The target was the bacterial acyl-CoA thioesterase FadM.

Target sequence: MKEWPYRLEFQVRDYECDMQGVVNNAVYQNYLEHARHEYLKTLGLDFAEFTRQGINLVVVRAELDYKKSLSSGDSFCVELRVERVSPVRFAFLQQIRRLSDGALILSARIVGTALNRGGRPKLPPQIVAALESPCG

Starting binder sequence: GDIHLEGKEGDLIISKDGYLLDENGNKLSDKKMSYESLFEKTIYFMDAAVRTLPKDASDAEQEALTDRVFAFLRKVDFVSMSLEELEAEFAKQ

Structure prediction before any mutation:
């Protein structure tokens, strides 16, 4: 069983860093969000499909555990899997790993739901299918 | 922007100011929360309600329960009550 079935590689950009060349904490959420959007596209949940279904994915809670810092020029990956939280909530479990040494930089649990315009939650079928698949 | 909850017995609005409003803009509670906390509380309560349905409940059954939830939110002081109090009160409905 593959623990992290999805990963996306990045490189730190200079403008993402403070004066000491260390990545600002707020930037890590941007890395995580980008990886989530790219993952969702692999499921067929691009912007057009969200529009067709009349829903938006919304983050309900984000829990980040900062373990180590990334610096200017570091290459890293974001690893991602999904888990069910409840009938209407699911979570992205994500990790950031530096590629040079494999160090765990950050772990995250991002809990979300999908809401229609009337505030009514329902998991998209593509998410349900991903949650029901064996790992890998 | 503001979040609309479209209900059969009337709409509700989670305002950016952190109030729960009816469709006419009247406050359903004199108290407020941060917008983010009120949204999170609303989603957690909705989730607790949906968990009472069978695993194989139809979309129609889920919609009917959501209608009951939105009607319930109009009758109680959602902002002031804890999630535990709200769940207990909803179970009586």
């Amino acid at each position: 069983m593959k623990e992290w079935p999805y990963r996306l590689e990045f490189q730190v950009r200079d403008y993402e860093c403070d004066m000491q060349g260390v990545v600002n904490n707020a930037v890590y959420q941007n890395y995580l969000e980008h990886a989530r959007h790219e993952y969702l596209k692999t499921l067929g949940l691009d912007f057009a499909e969200f529009t067709r279904q009349g829903i938006n994915l919304v983050v309900v809670r984000a829990e980040l555990d900062y373990k180590k810092s990334l610096s200017s020029g570091d290459s890293f990956c974001v690893e991602l899997r999904v888990e069910r939280v409840s009938p209407v909530r699911f979570a992205f479990l994500q990790q950031i790993r530096r590629l040079s040494d494999g160090a765990l930089i950050l772990s995250a649990r991002i809990v979300g739901t999908a809401l229609n315009r009337g505030g009514r939650p329902k998991l998209p079928p593509q998410i349900v299918a991903a949650l029901e698949s064996p790992c890998g | 922007g503001d979040i609309h909850l479209e209900g059969k017995e009337g709409d509700l609005i989670i305002s950016k100011d952190g109030y729960l409003l009816d469709e006419n803009g009247n406050k359903l509670s004199d108290k407020k929360m941060s917008y983010e906390s009120l949204f999170e509380k609303t989603i957690y309560f909705m989730d607790a309600a949906v968990r009472t349905l069978p695993k194989d409940a139809s979309d129609a059954e889920q919609e009917a329960l959501t209608d009951r939830v939105f009607a319930f939110l109009r009758k109680v002081d959602f902002v002031s009550m804890s999630l535990e109090e709200l769940e207990a009160e909803f179970a009586k409905q």

All structures and binding outcomes described here were predicted by computation, not measured.

The first candidate combined I43V and Y44W in the binder's first helix, and predicted affinity fell relative to the starting design, which remained the baseline. I43 had rested against target V60 and R89, and Y44 against R89. The candidate could not be placed reliably on the target, so the effects of the shorter aliphatic side chain and the larger ring could not be told apart.

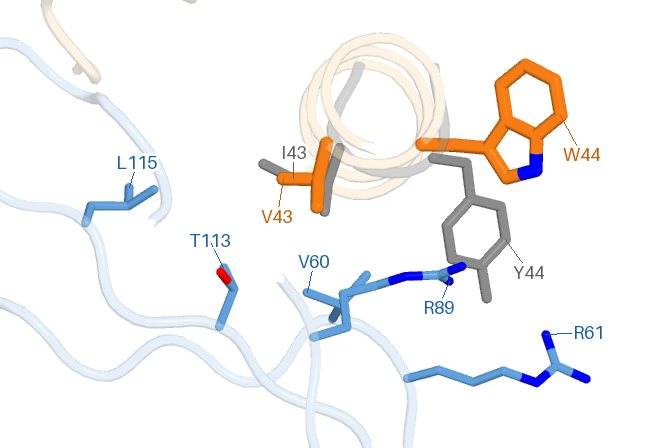
I43V and Y44W are shown with target V60, R61, R89, T113 and L115, with old side chains in gray, new ones in orange and target residues in blue. These views use one predicted model apiece and draw its polar contacts as dashes; the text follows the consensus of the predictions, so the two can differ.

Pairing L5S in the first strand with E63Q in the second helix was computed to be strongly unfavorable. In the baseline, L5 lay against target G119, and E63 made a backbone hydrogen bond to target R120. The candidate, which lacked both a hydrophobic side chain and a negative charge, had no dependable binding geometry. Either change could have been responsible.

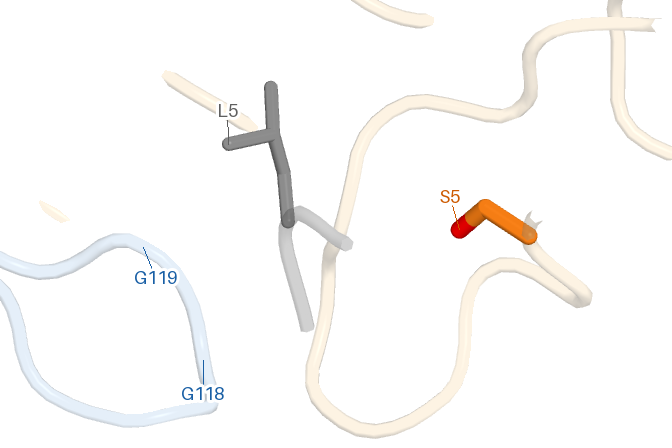
L5S is shown beside target G118 and G119, with the candidate superimposed on the baseline pose.

With E6N and G7D in the first strand, predicted affinity fell sharply. E6 had touched target G118, paired with it through a hydrogen bond between the two backbones, and made a further backbone hydrogen bond to target R120, which G7 only grazed. No reliable complex emerged for the candidate. Replacing glycine restricts the backbone and might have disturbed this pairing, but neither change was tested alone.

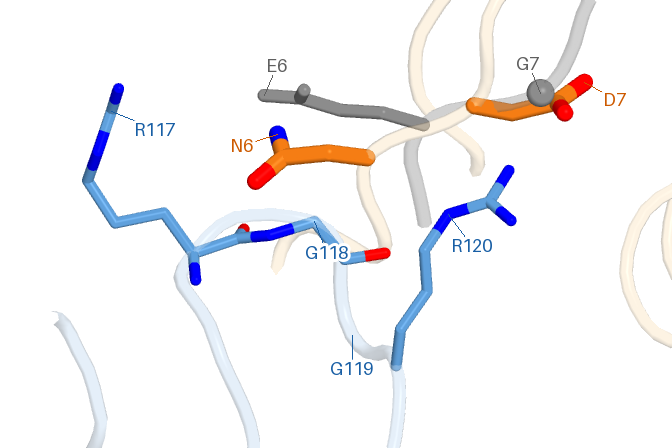
E6N and G7D are overlaid on the baseline pose near target R117, G118, G119 and R120.

Y44D, in the first helix, was computed to be favorable and was carried into a new baseline. Where tyrosine had leaned against target R89, aspartate formed a salt bridge with it, suggesting that a complementary charge suited this arginine better than an aromatic ring did. Elsewhere, binder F39 gained contact with target T113, I43 reached target P121, and D47 hydrogen-bonded to the backbone of target V88. Binder R51 no longer sat close to the like charge of R89. These shifts came at the expense of a backbone hydrogen bond between binder H4 and target G119 and a salt bridge between binder E40 and target R61.

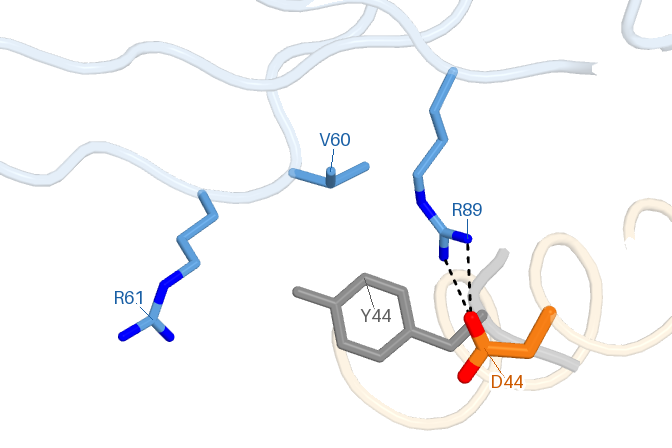
Y44D is shown with target V60, R61 and R89.

The modelled interface deteriorated greatly when L5N was introduced into the first strand. Leucine had lain against target G119, whereas asparagine kept no consistent contact. The neighboring binder residue E6 also lost its contacts with target G118 and R120, although binder E9 picked up a backbone hydrogen bond to R120. A hydrophobic side chain at position 5 probably helped hold the strand against this glycine-rich stretch, a reading consistent with the earlier candidate containing serine.

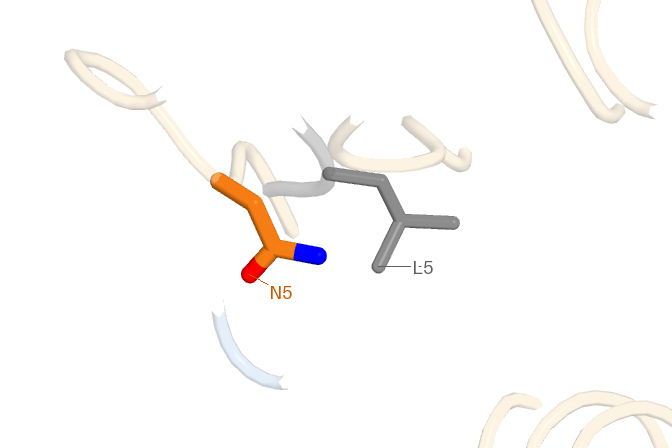
L5N is shown with the baseline binder superimposed on the candidate's pose and no target residue near enough to be drawn.

F39T, in the first helix, lowered predicted affinity. The phenyl ring had spanned V58, V60, T113 and L115 on the target's strands, but threonine only brushed V58. Binder I43 also lost contact with target P121, while H4 regained its backbone bond to target G119. The small, polar side chain appeared unable to cover this largely hydrophobic patch.

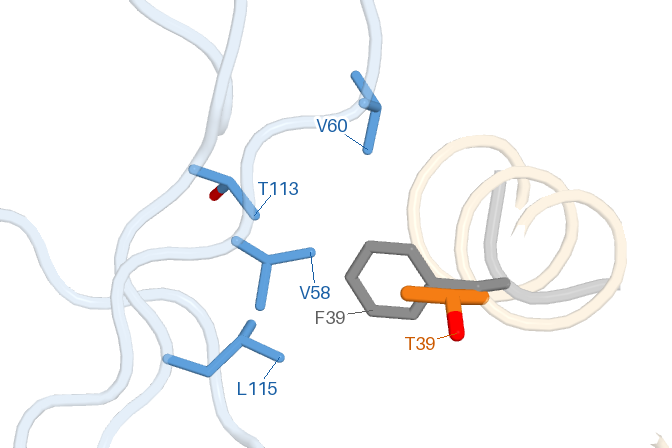
F39T is shown among target V58, V60, T113 and L115.

In the second helix, F70L caused a large fall in predicted affinity. F70 had rested on target R120, which leucine scarcely reached, and binder L5 lost its contact with target G119 as well. A flat aromatic ring offers an arginine a broad surface to lie against, and hydrophobicity alone did not seem to replace it.

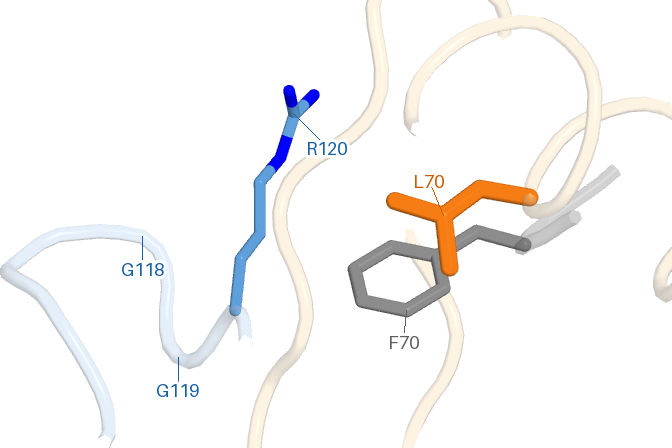
F70L is shown next to target G118, G119 and R120.

A candidate carrying E6R in the first strand and D44I in the first helix was computed to be highly unfavorable. In the baseline, E6 had engaged target G118 and R120, and D44 had formed a salt bridge with target R89. The candidate's placement was too uncertain to assign new contacts. Both changes removed negative charge near target arginines, a plausible cost, although their separate contributions were unresolved.

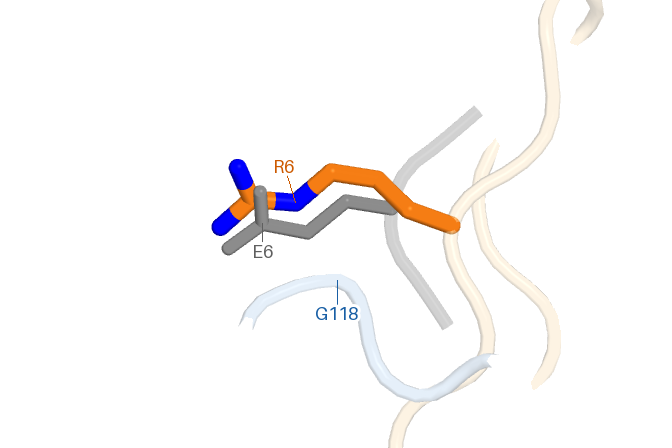
E6R is shown beside target G118.

Predicted affinity fell with D59Q in the second helix. The aspartate's salt bridge to target K122 gave way to a marginal contact from neutral glutamine. Binder I43 also slipped away from target P121, while H4 recovered its backbone bond to target G119. The result suggested that this loop lysine called for a charged partner rather than a merely polar one.

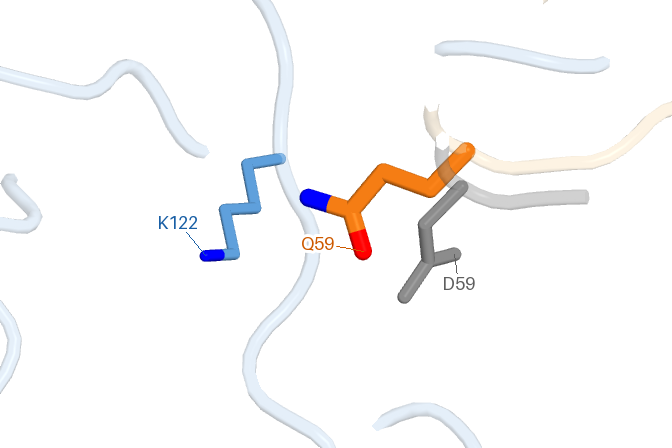
D59Q is shown with target K122.

The modelled interface deteriorated with D47E in the first helix. Like aspartate, glutamate hydrogen-bonded to target S86, touched P87 and V88, and formed a salt bridge with R89. It added packing against S86 but lost the hydrogen bond to the V88 backbone. Since the charge was unchanged, the extra methylene probably left the carboxylate less well positioned against this target loop.

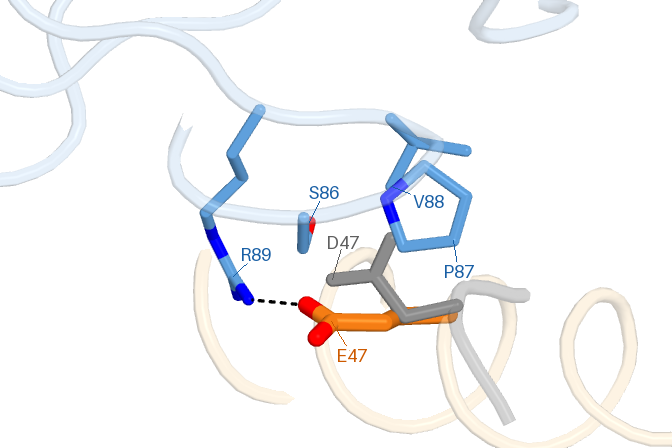
D47E is shown against target S86, P87, V88 and R89.

D67G, in the second helix, was computed to be severely unfavorable. D67 had formed a salt bridge with target R120, and the glycine candidate gave no trustworthy bound arrangement. Losing the charge pair was a likely cause, though glycine's tendency to destabilize helices may also have contributed.

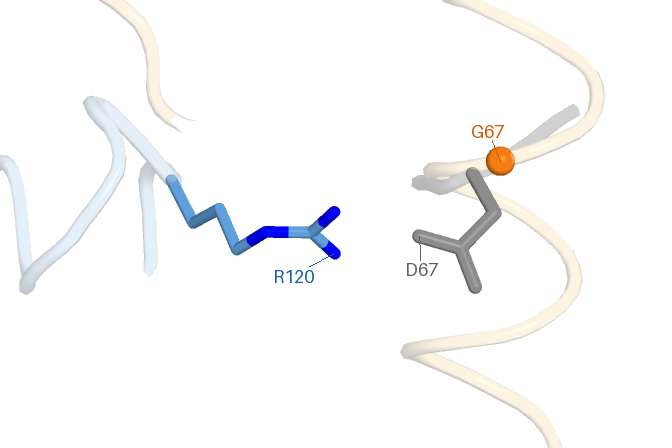
D67G is shown near target R120, with the candidate aligned to the baseline pose.

R51Y, in the first helix, left predicted affinity essentially unchanged and was not retained. Arginine and tyrosine both lay against target P87. The proline ring apparently accepted either the arginine's long side chain or an aromatic ring, with no evident need for a positive charge.

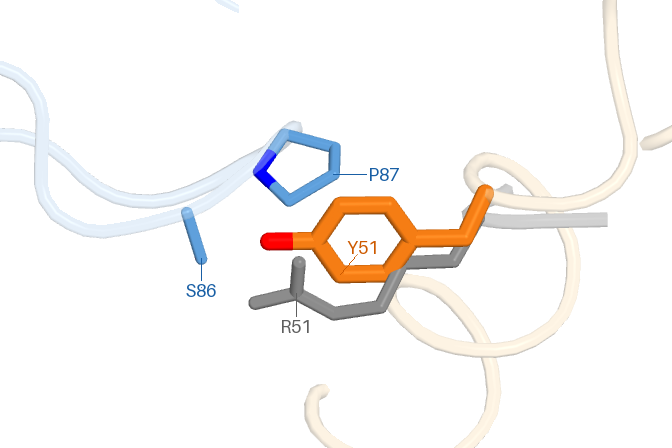
R51Y is shown alongside target S86 and P87.

F70Y, in the second helix, was computed to be about neutral, and the baseline kept phenylalanine. Packing against target R120 was exchanged for a hydrogen bond to the backbone of target G119. Set beside the leucine result, this suggested that the position favored an aromatic side chain, even though the two rings made different contacts.

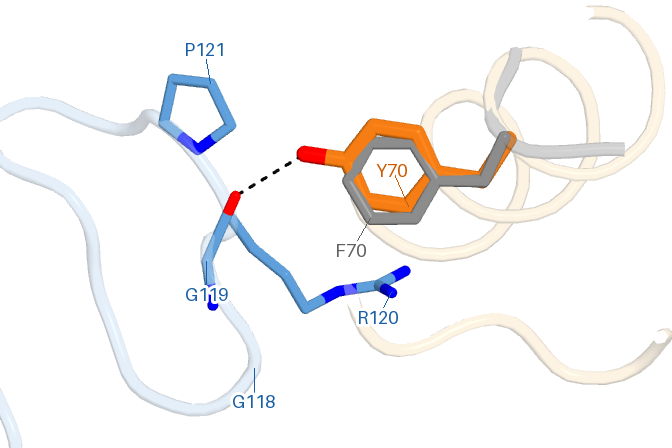
F70Y is shown with target G118, G119, R120 and P121.

With I3L in the first strand and E63D in the second helix, the modelled interface improved, and both changes entered the baseline. L3 settled against target L115, which isoleucine had only skimmed. E63 had formed a salt bridge with target R120 in the preceding baseline, whereas D63 made a backbone hydrogen bond to it. Binder E40 gained contact with target V60 and a salt bridge with target R89, while binder E6 lost its backbone bond to R120. Closer hydrophobic packing at position 3 offered one explanation, but the gain could be assigned only to the pair.

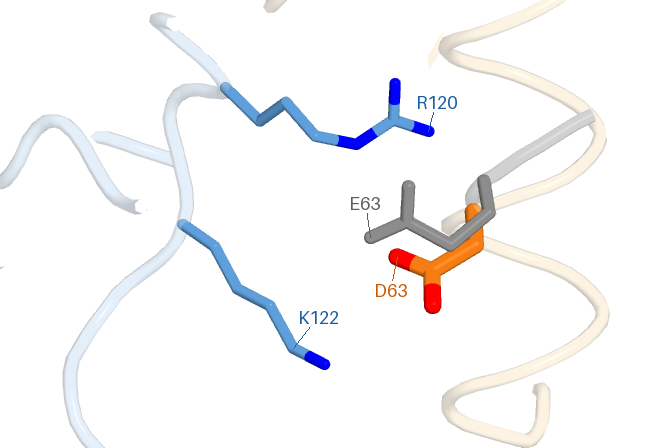
E63D is shown with target R120 and K122.

Predicted affinity dropped steeply with D47I in the first helix. Besides touching target V88, aspartate had hydrogen-bonded to its backbone and to S86 and had formed a salt bridge with R89. An isoleucine side chain can supply none of those polar interactions, and the candidate had no well-defined position on the target. Together with the glutamate result, this pointed to a preference for a short carboxylate.

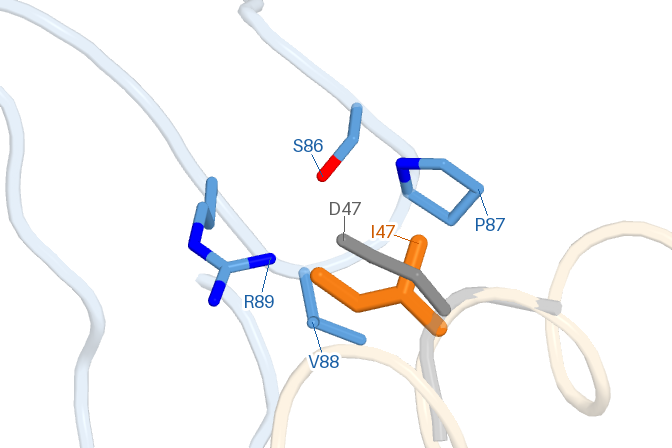
D47I is superimposed on the baseline pose beside target S86, P87, V88 and R89.

D59T, in the second helix, made the modelled interface deteriorate sharply. Threonine hardly reached target K122, with which aspartate had formed a salt bridge. Binder D63 took up a salt bridge with that lysine, while binder E40 lost its own with target R89. As with glutamine, removing the charge at position 59 appeared costly, and an acid one helical turn away did not compensate. The contacts did not establish why the penalty was larger for threonine.

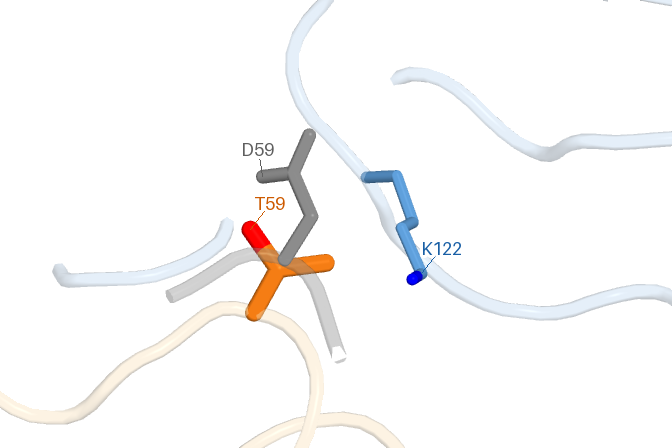
D59T is shown near target K122.

E6Y, in the first strand, was computed to be unfavorable. Tyrosine preserved both the packing and the backbone pairing with target G118 and added a backbone hydrogen bond to target R120. Elsewhere, binder D47 gained contact with target P87, and binder E40 lost contact with target V60. These contacts did not readily explain the result, although the loss of a negative charge near a basic stretch of the target may have mattered.

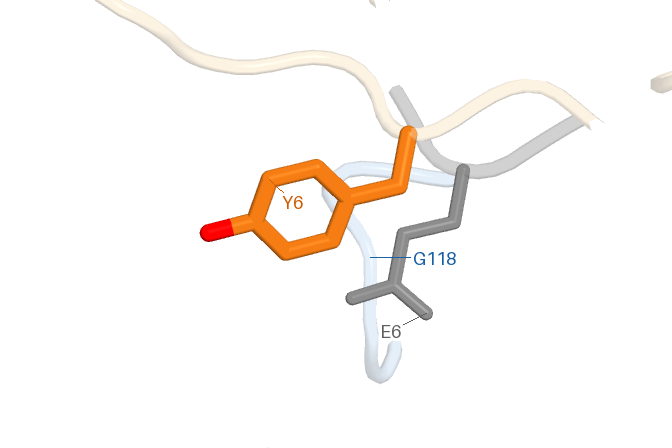
E6Y is shown next to target G118.

Predicted affinity rose with T42F in the first helix, and the change was kept. Threonine had made no persistent contact with the target, whereas phenylalanine reached target P121. Aromatic rings pack well against proline, and this one probably extended the nonpolar surface already presented to P121 by binder I43 and M46.

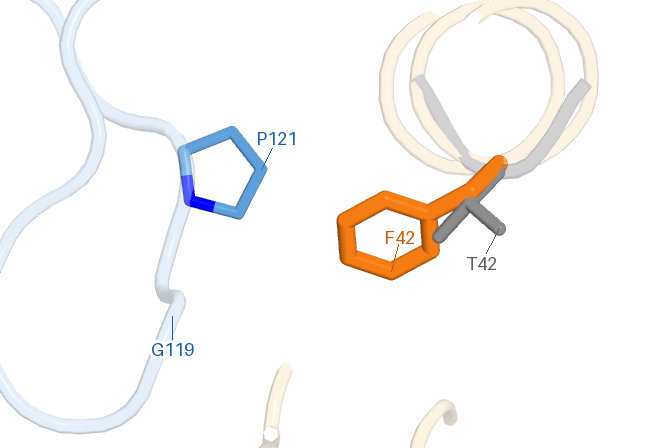
T42F is shown with target G119 and P121.

The best design overall carried I3L, T42F, Y44D and E63D. Its predicted affinity was far above that of the starting design, and its interface was modelled with confidence.

Final binder sequence: GDLHLEGKEGDLIISKDGYLLDENGNKLSDKKMSYESLFEKFIDFMDAAVRTLPKDASDAEQDALTDRVFAFLRKVDFVSMSLEELEAEFAKQ

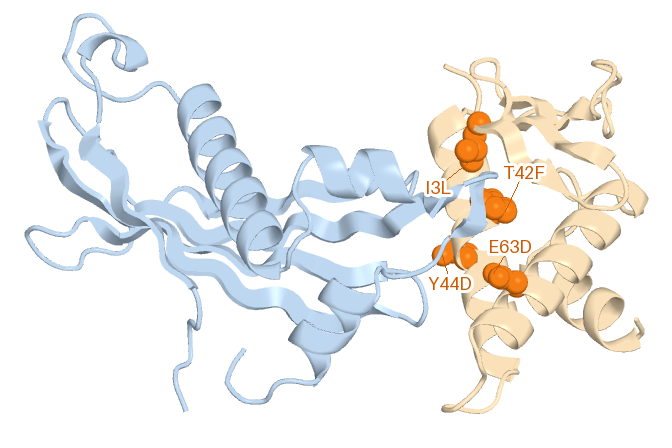
The whole final complex is shown with the target in pale blue, the binder in pale orange and the side chains that differ from the start as orange spheres.

Taken together, the predictions favored a binder that met the target's basic residues with acidic side chains: D44 and D47 for target R89, D59 for target K122, and D67 for target R120. Length as well as charge appeared to matter at position 47, where aspartate also hydrogen-bonded to target S86 and the V88 backbone.

Around these charge pairs, the predictions favored large nonpolar side chains. Binder F39 covered target V58, V60, T113 and L115, while F42, I43 and M46 gathered at target P121. Position 70 was best served by an aromatic ring, either phenylalanine or tyrosine, near target G119 and R120. In the first strand, the preferred arrangement placed L5 against target G119 and paired the backbone of E6 with target G118. Binder L3 and D63 were supported as a pair, and position 51 tolerated either arginine or tyrosine against target P87.

The computed results argued against removing the acids at binder positions 47, 59 and 67, lengthening D47, placing small polar residues at positions 5 or 39, exchanging E6 for tyrosine, or replacing the ring at position 70 with an aliphatic side chain such as leucine.